The target is gamma-glutamyl-hercynylcysteine sulfoxide hydrolase from Nocardiaceae, and the binder is a nanobody, numbered sequentially along its chain.

Target sequence: MCRHLGYLGPARGVADVLTAGANSLRVQSWAPKDMRGGGTINADGFGAAWWGPRGVGSYRNAMPIWSDPAIDNTLADVESTAVVAAVRSATVGMPIERTACAPFTDEQWAFSHNGVVFGFPDVLVELASDIPTRDLLTLPAPTDSAVLWVVLKRLFQDHEPEKALRQLASRVLAASPNPRLNLLLGDGRNLYATTVYHSLAVLDTGDSVTIASEPLDDDPRWNPIGDHKFVCANPGSVDITDLD

Starting design, which is also the first working design: QVQLQESGGGLVQAGGSLRLSCAASGHTFSIKNIGWFRQAPGKEREFVGAIRWNSRIRSYADSVKDRFTISRDNAKNTVYLEMNNLKPEDTAVYYCAAVVYSAGITYESGDYNYWGQGTQVTVSS

A model of the two together, with the target as the first chain:
């Protein structure tokens, strides 16, 4: 089980986004409150992506978020109005390495998958069949989550972001037995999320929105998101609908 | 202790628009959600959408997604349901309801504490 977070609002330090609150993403990595499906410590890496004047910035490391000095040093000086971040607990048999850590990024997007695609790789062969050979040969990592990222980027060619993410979730649900598909996608202006099995909550403060695997604090405005939901959020609105 | 009054119902042609209002009074500080439900003759009351009282977090049923919008005017303690591109299957009595204890959006009609009397919406083809 991984954990992820998306933030849109007034500029904040990236380190502040990862570490603020009594149940921050950093705290959740070693002391999670939601342990459904046998929750564990997220010691297999972390990452953050942010949007700045020069495009998408990112930082990822295979070490636990609580042990990486970059949080208090390098990332402390980076500010952004938009952050996507994740902490990782690798599925058995998956590599523990920097390039397997979410969020996966390109020049526009940041993507995180919290969950498992049971039956990988076999169940994803048909879904990945339209992916150019070069993109398959250059996967960030040999993981179910990395394949989902590359498939999603293909879907952006034919679909708006919301429809692309819904179609990805729908096709994985049809192909895998009881998959776990909490997906989080950001472009610096919008956040999109799905829930399949794992927890999610959203906080709207009026000028900011935060989506997180667990509430970051005891603010009574935290709204838990039910199972099989789709969330579309930006500064000014949060819309929750059924995923299916 | 919370009173809800719907208004704005009526007859409209398919493709048309209506805006329903839900005015809340009484102990409104206790409200956590306002929800909209509808009930066609012979059918169960169904969820249309809801809004958190003090935020912009909203949820919509799939059948009305992209056509209906919920908004709030804090100064008037009023929630609106803006219905666009109406279809004959949207014909129903529309109710607003309030829940006074909830951690999040509440979807089940049985979990709502206070109800308005309803307003009729009729969409002709």
């Amino acid at each position: 089980m991984c954990r992820h977070l998306g933030y849109l609002g007034p500029a904040r330090g990236v380190a502040d986004v990862l570490t603020a609150g009594a149940n921050s993403l950093r705290v959740q990595s070693w002391a999670p409150k939601d342990m459904r499906g046998g929750g564990t410590i997220n010691a297999d890496g972390f990452g953050a992506a942010w949007w700045g004047p020069r495009g998408v910035g990112s930082y990822r490391n295979a070490m636990p978020i609580w042990s990486d000095p970059a949080i208090d040093n390098t990332l402390a000086d980076v500010e952004s109005t938009a952050v996507v971040a994740a902490v990782r607990s690798a599925t058995v048999g998956m590599p523990i390495e920097r390039t397997a850590c979410a969020p996966f990024t390109d020049e526009q997007w940041a993507f995180s998958h919290n969950g498992v695609v049971f039956g990988f790789p076999d169940v994803l062969v048909e879904l990945a069949s339209d992916i150019p050979t070069r993109d398959l040969l250059t996967l960030p990592a040999p993981t179910d989550s990395a394949v989902l990222w590359v498939v999603l980027k293909r879907l952006f060619q034919d679909h708006e972001p919301e429809k692309a993410l819904r179609q990805l979730a729908s096709r994985v649900l049809a192909a895998s037995p009881n998959p776990r598909l909490n997906l989080l996608l950001g472009d610096g202006r919008n956040l999109y999320a799905t829930t399949v099995y794992h927890s999610l909550a959203v906080l709207d403060t009026g000028d900011s929105v935060t989506i997180a695997s667990e509430p970051l604090d005891d603010d009574p405005r935290w709204n838990p998101i039910g199972d099989h939901k789709f969330v579309c959020a930006n500064p000014g609105s949060v819309d929750i609908t059924d995923l299916d | 202790q919370v009173q809800l009054q719907e208004s704005g119902g009526g007859l409209v042609q398919a493709g048309g628009s209506l805006r329903l209002s839900c005015a809340a009074s009484g102990h409104t500080f206790s409200i956590k959600n306002i929800g909209w439900f509808r009930q066609a003759p012979g059918k169960e009351r169904e969820f249309v959408g809801a809004i958190r009282w003090n935020s912009r977090i909203r949820s919509y049923a799939d059948s009305v997604k992209d056509r209906f919008t919920i908004s709030r005017d804090n100064a008037k303690n009023t929630v609106y349901l803006e219905m666009n591109n109406l279809k004959p299957e949207d014909t129903a009595v529309y109710y607003c309801a309030a829940v006074v204890y909830s951690a999040g959006i509440t979807y089940e009609s049985g979990d709502y504490n206070y109800w308005g009397q309803g307003t009729q919406v009729t969409v002709s083809s």

Everything below is computed, not measured: a structure prediction model supplies both the complexes and the interface scores that decide each outcome, and no assay has been run.

The first design carries the substitution S59N, in CDR2. By the model, it is far less likely to bind than the working design, which stays unchanged. S59 uses its side chain to hydrogen-bond the backbone of the target's I240 and also rests against that residue. With N59 the model does not settle on a reliable placement, so no replacement contact can be read. Asparagine is also polar but larger, and the extra size may be what this spot tolerates poorly.

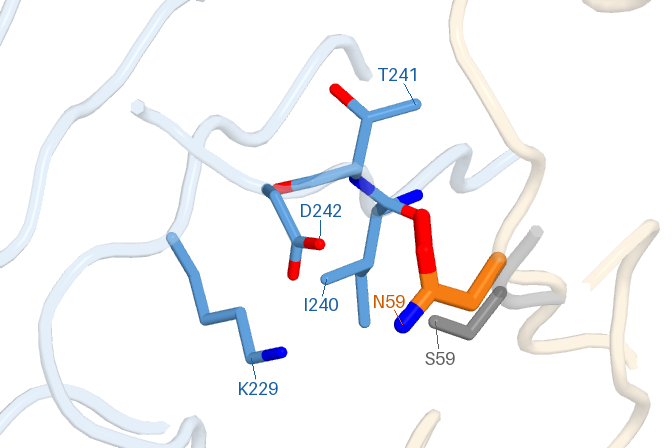
Close-up of S59N, with the old side chain in gray, the new one in orange and the target's K229, I240, T241 and D242 in blue. In every panel, a dashed line is a polar contact in that particular model; the discussion ignores those that don't recur across predictions.

The next design puts glycine at the same place: S59G. It too is far less likely to bind, by the model, and S59 is kept. Glycine has no side chain to offer, so the hydrogen bond to the backbone of I240 disappears and only a marginal touch on that residue remains. The binder's D62 also no longer sits near the target's D242, a pairing of like charges that should be no loss in itself. The missing hydroxyl is the likelier problem.

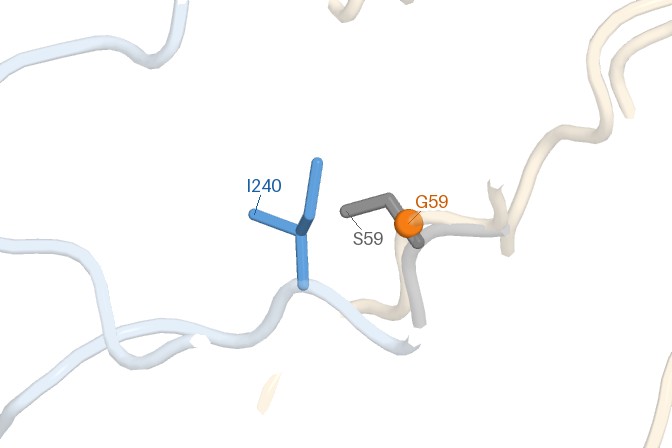
Close-up of S59G beside the target's I240.

S55H changes another small CDR2 serine. The model rates this design far less likely to bind, and the substitution is dropped. In the working design S55 lies against the target's D204. H55 has no dependable predicted position, so its contacts cannot be compared. A plausible reading is that the much bulkier imidazole ring does not fit where a small serine does.

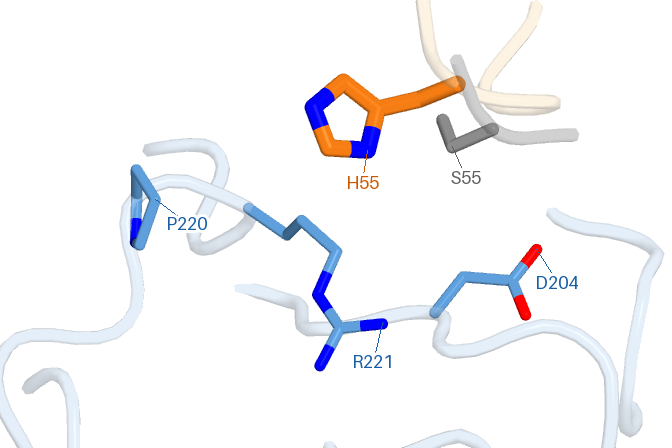
Close-up of S55H, with the target's D204, P220 and R221.

R58F replaces a charged CDR2 residue with an aromatic one. The resulting design is far less likely to bind, by the model, so R58 remains. R58 forms a salt bridge with the target's D239, while its backbone pairs with the backbones of V238 and I240. Phenylalanine cannot make the salt bridge, and the model finds no trustworthy pose for it. Losing the positive charge opposite D239 probably accounts for much of the drop.

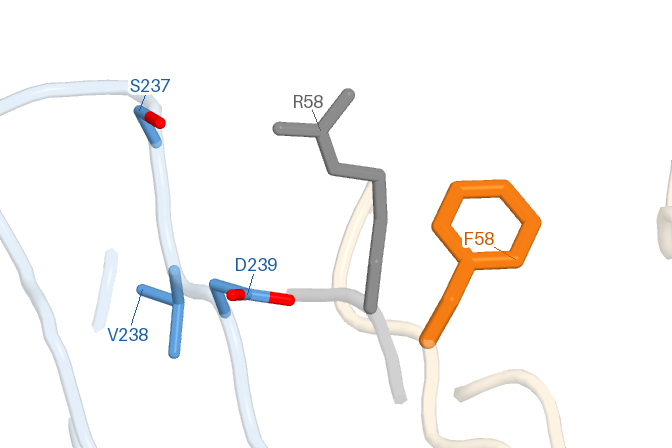
Close-up of R58F, with the target's S237, V238 and D239.

In CDR3, A103E exchanges a small nonpolar residue for a longer, acidic one. This design is more likely to bind, by the model, and E103 becomes part of the working design. The contacts do not explain the gain: A103 lies against the target's P224 and so does E103, while the backbone hydrogen bond from the binder's I105 to the target's N223 is lost.

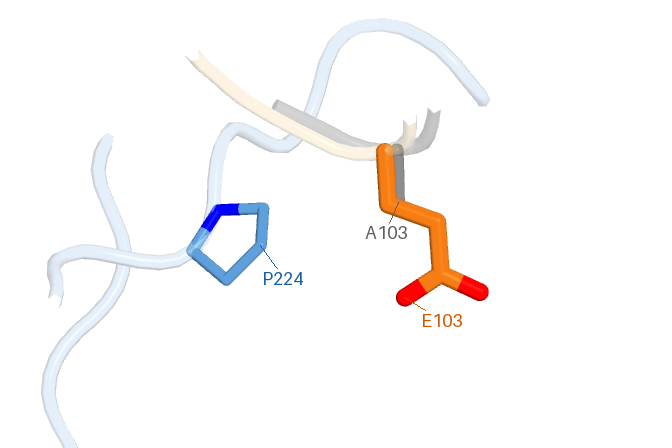
Close-up of A103E beside the target's P224.

S55Y returns to position 55, now with E103 in place. Binding becomes far less likely in the model's estimate, and S55 is retained. Before the substitution S55 makes only slight contact with the target's D204; afterward the model gives no firm location for Y55. Histidine and tyrosine differ in chemistry but are both far larger than serine, so size is the simplest shared explanation.

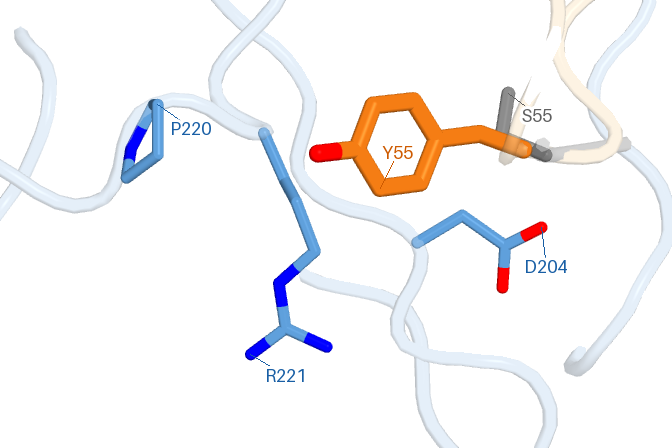
Close-up of S55Y, with the target's D204, P220 and R221.

Two CDR3 substitutions come together in the next design, I105L + Y107W. By the model, the pair is far less likely to bind, and neither is carried forward. Yet the predicted contacts grow. L105 regains a backbone hydrogen bond to the target's N223, where I105 had only brushed N223 and I240. W107 reaches K229, T241 and D242, whereas Y107 rests on K229 alone. Elsewhere, the binder's R52 side chain bonds to the backbones of P220 and W222, and Y60 now lies against D239. These contacts do not explain the fall, and the pairing hides which substitution is responsible.

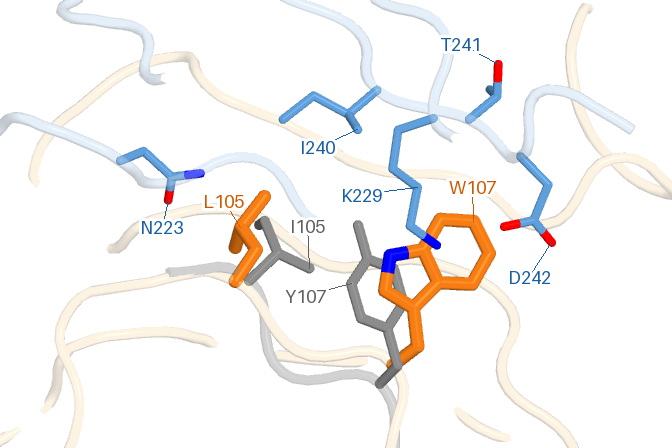
Close-up of Y107W and I105L, with the target's N223, K229, I240, T241 and D242.

Y107F tests position 107 alone, removing only the tyrosine's hydroxyl. The design is far less likely to bind, by the model, so Y107 stays. Y107 lies against the target's K229, but F107 is not placed with any confidence. The ring is preserved, which suggests that the polar hydroxyl matters, although no hydrogen bond from Y107 to the target is seen in the working design.

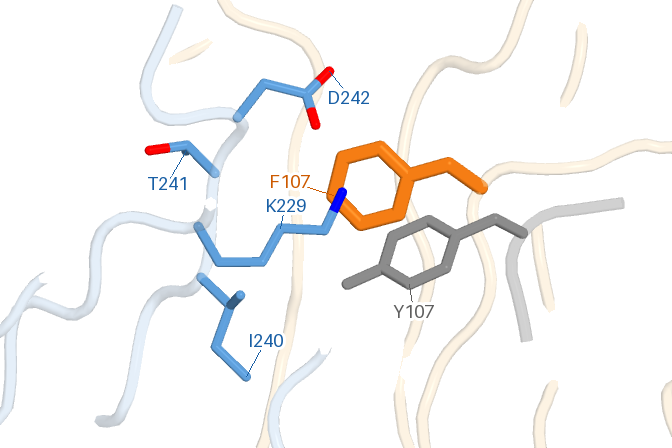
Close-up of Y107F, with the target's K229, I240, T241 and D242.

Y107Q does the reverse, keeping polarity but giving up the ring. Again the model considers binding far less likely, and Y107 is kept. Q107 hydrogen-bonds to the target's K229 and D242, and the binder's R52 side chain gains bonds to the backbones of P220, R221 and W222. More hydrogen bonds evidently do not rescue this design. The lost aromatic ring is a reasonable suspect, since polarity alone does not replace tyrosine.

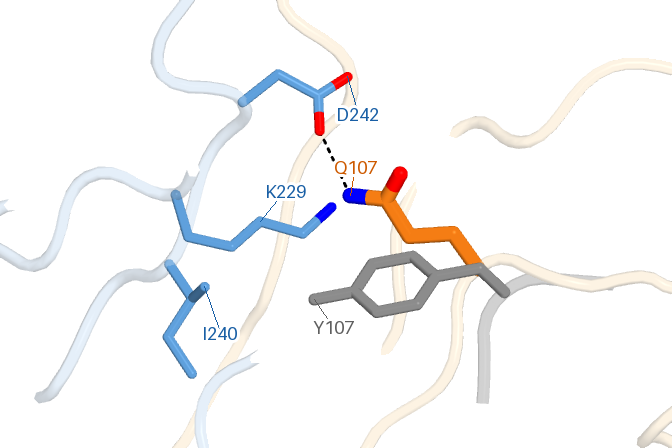
Close-up of Y107Q, with the target's K229, I240 and D242.

I57E places an acid at a greasy CDR2 position. This design is far less likely to bind, by the model, and I57 remains. I57 nestles among the target's V202, D204, N223 and V238. E57 has no reliable predicted pose, but its negative charge would be poorly matched to the two valines and to the like charge of D204, which probably underlies the loss.

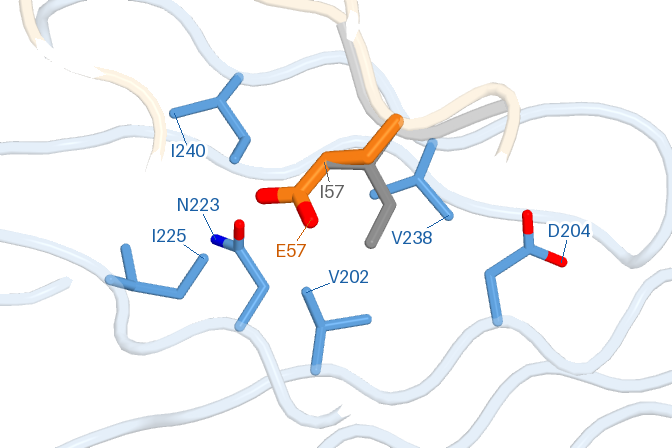
Close-up of I57E, the variant laid onto the earlier design's pose, with the target's V202, D204, N223, I225, V238 and I240.

R56N trades a long, charged CDR2 side chain for a short, neutral one. The design is more likely to bind, by the model, and N56 joins E103 in the working design. The binder's backbone at 56 keeps its hydrogen bonds to D204 and to the backbone of V238. The side chain's bond to the backbone of G206 is replaced by one to the backbone of G236. Nearby, R58 gains a hydrogen bond to the target's S237, and I105 recovers its backbone bond to N223. The shorter amide may simply suit this backbone-rich stretch better.

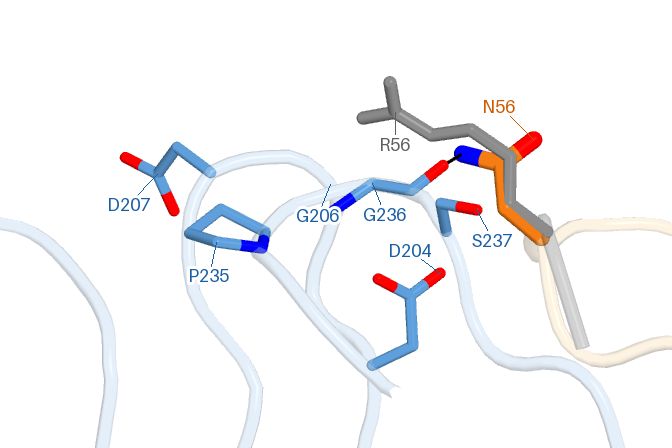
Close-up of R56N, with the target's D204, G206, D207, P235, G236 and S237.

G104S adds a small side chain in CDR3. Even so, the model makes this design far less likely to bind, and G104 is kept. G104 only grazes the target's N223 and P224, while S104 settles against P224. The binder's R52 also gains side-chain bonds to the backbones of P220 and R221 and lies against R221. Since contacts increase, they do not explain the result; the loop may need glycine's small size or flexibility.

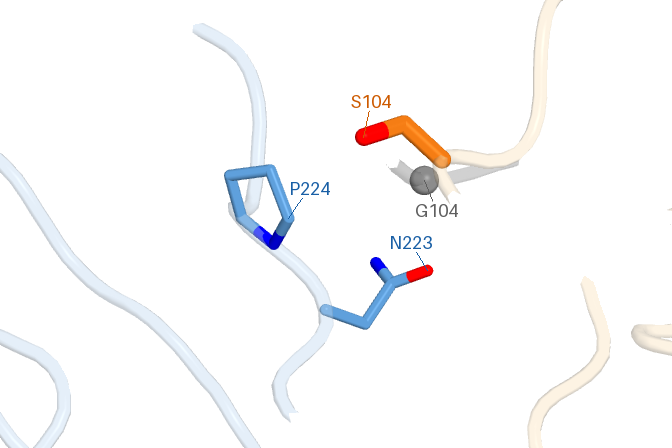
Close-up of G104S, with the target's N223 and P224.

R52D + E103S alters CDR2 and CDR3 at once. By the model, this design is less likely to bind, a plain loss rather than a large one, and both residues revert. D52 still hydrogen-bonds to the target's N223, as R52 does. E103 lightly touches W222, N223 and P224, and S103 keeps only a faint contact with P224. That small retreat may contribute, but the two effects cannot be separated.

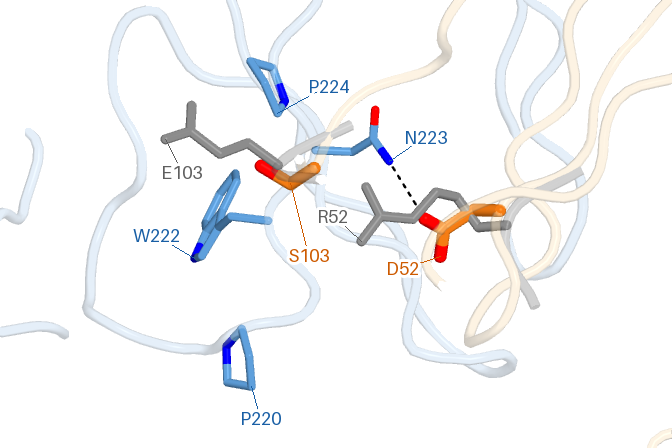
Close-up of R52D and E103S, with the target's P220, W222, N223 and P224.

G110S is another glycine-to-serine substitution in CDR3. The design is about as likely to bind as the working design, by the model, and G110 is retained. Neither G110 nor S110 has a steady contact with the target, which fits the absence of a clear effect. Unlike G104, this glycine appears replaceable by serine.

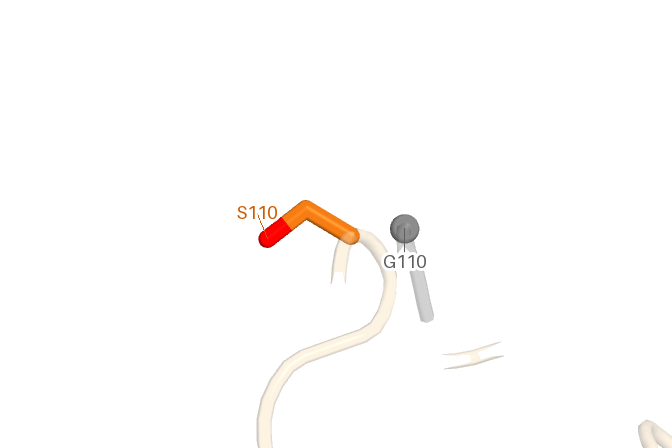
Close-up of G110S, where no target residue is close enough to be drawn.

N54D + N113D turns two asparagines acidic, one in CDR2 and one in CDR3. This design is more likely to bind, by the model, and both substitutions enter the working design. N54 has no steady target contact, but D54 lies against R221, whose positive charge should welcome an acid. Position 113 stays away from the target before and after. I57 additionally reaches I240. D54 is the easier one to rationalize, though the pair was never split.

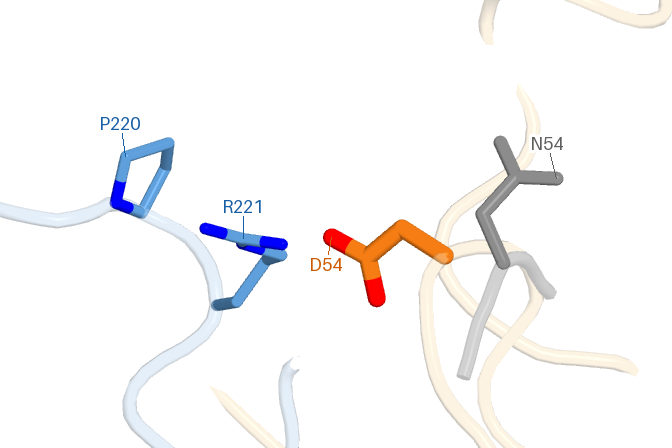
Close-up of N54D, with the target's P220 and R221.

The working design now stands as the best overall, carrying A103E, R56N, N54D and N113D, and the model considers it far more likely to bind than the starting design.

Best design: QVQLQESGGGLVQAGGSLRLSCAASGHTFSIKNIGWFRQAPGKEREFVGAIRWDSNIRSYADSVKDRFTISRDNAKNTVYLEMNNLKPEDTAVYYCAAVVYSEGITYESGDYDYWGQGTQVTVSS

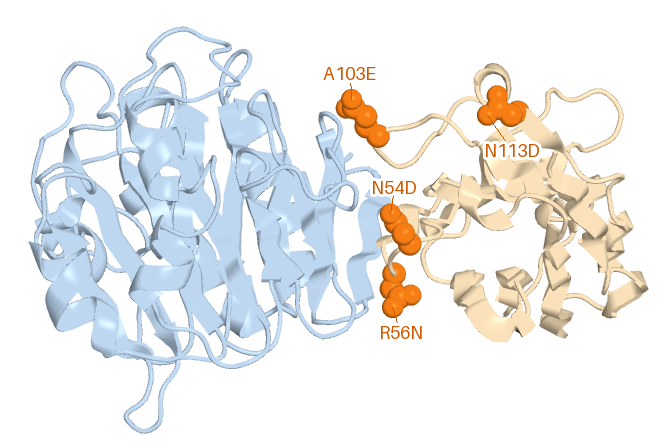
The whole final complex, with the target in pale blue, the binder in pale orange and the side chains that differ from the start as orange spheres.

For this target, the predictions favor a CDR2 that runs along the strand from G236 to D242, held largely by backbone hydrogen bonds to V238 and I240. Within it, they favor a small serine at 55, a greasy residue at 57 rather than an acid, arginine at 58 facing D239, and serine at 59, where both asparagine and glycine fare badly. At 56, a short, neutral asparagine is preferred to arginine. An acid at 54 looks promising beside R221, though its benefit is not isolated from N113D.

In CDR3, the predictions favor tyrosine at 107, with both ring and hydroxyl, since phenylalanine and glutamine each fail alone; tryptophan was tried only alongside I105L. They also favor glycine at 104 and glutamate over alanine at 103, for reasons the contacts leave open. R52 is best left alone for now, as its only replacement came paired with E103S. What to avoid is bulk at 55, negative charge at 57 and loss of the positive charge at 58. Extra contacts are no guarantee either: several designs gained them and were still predicted to bind far less well.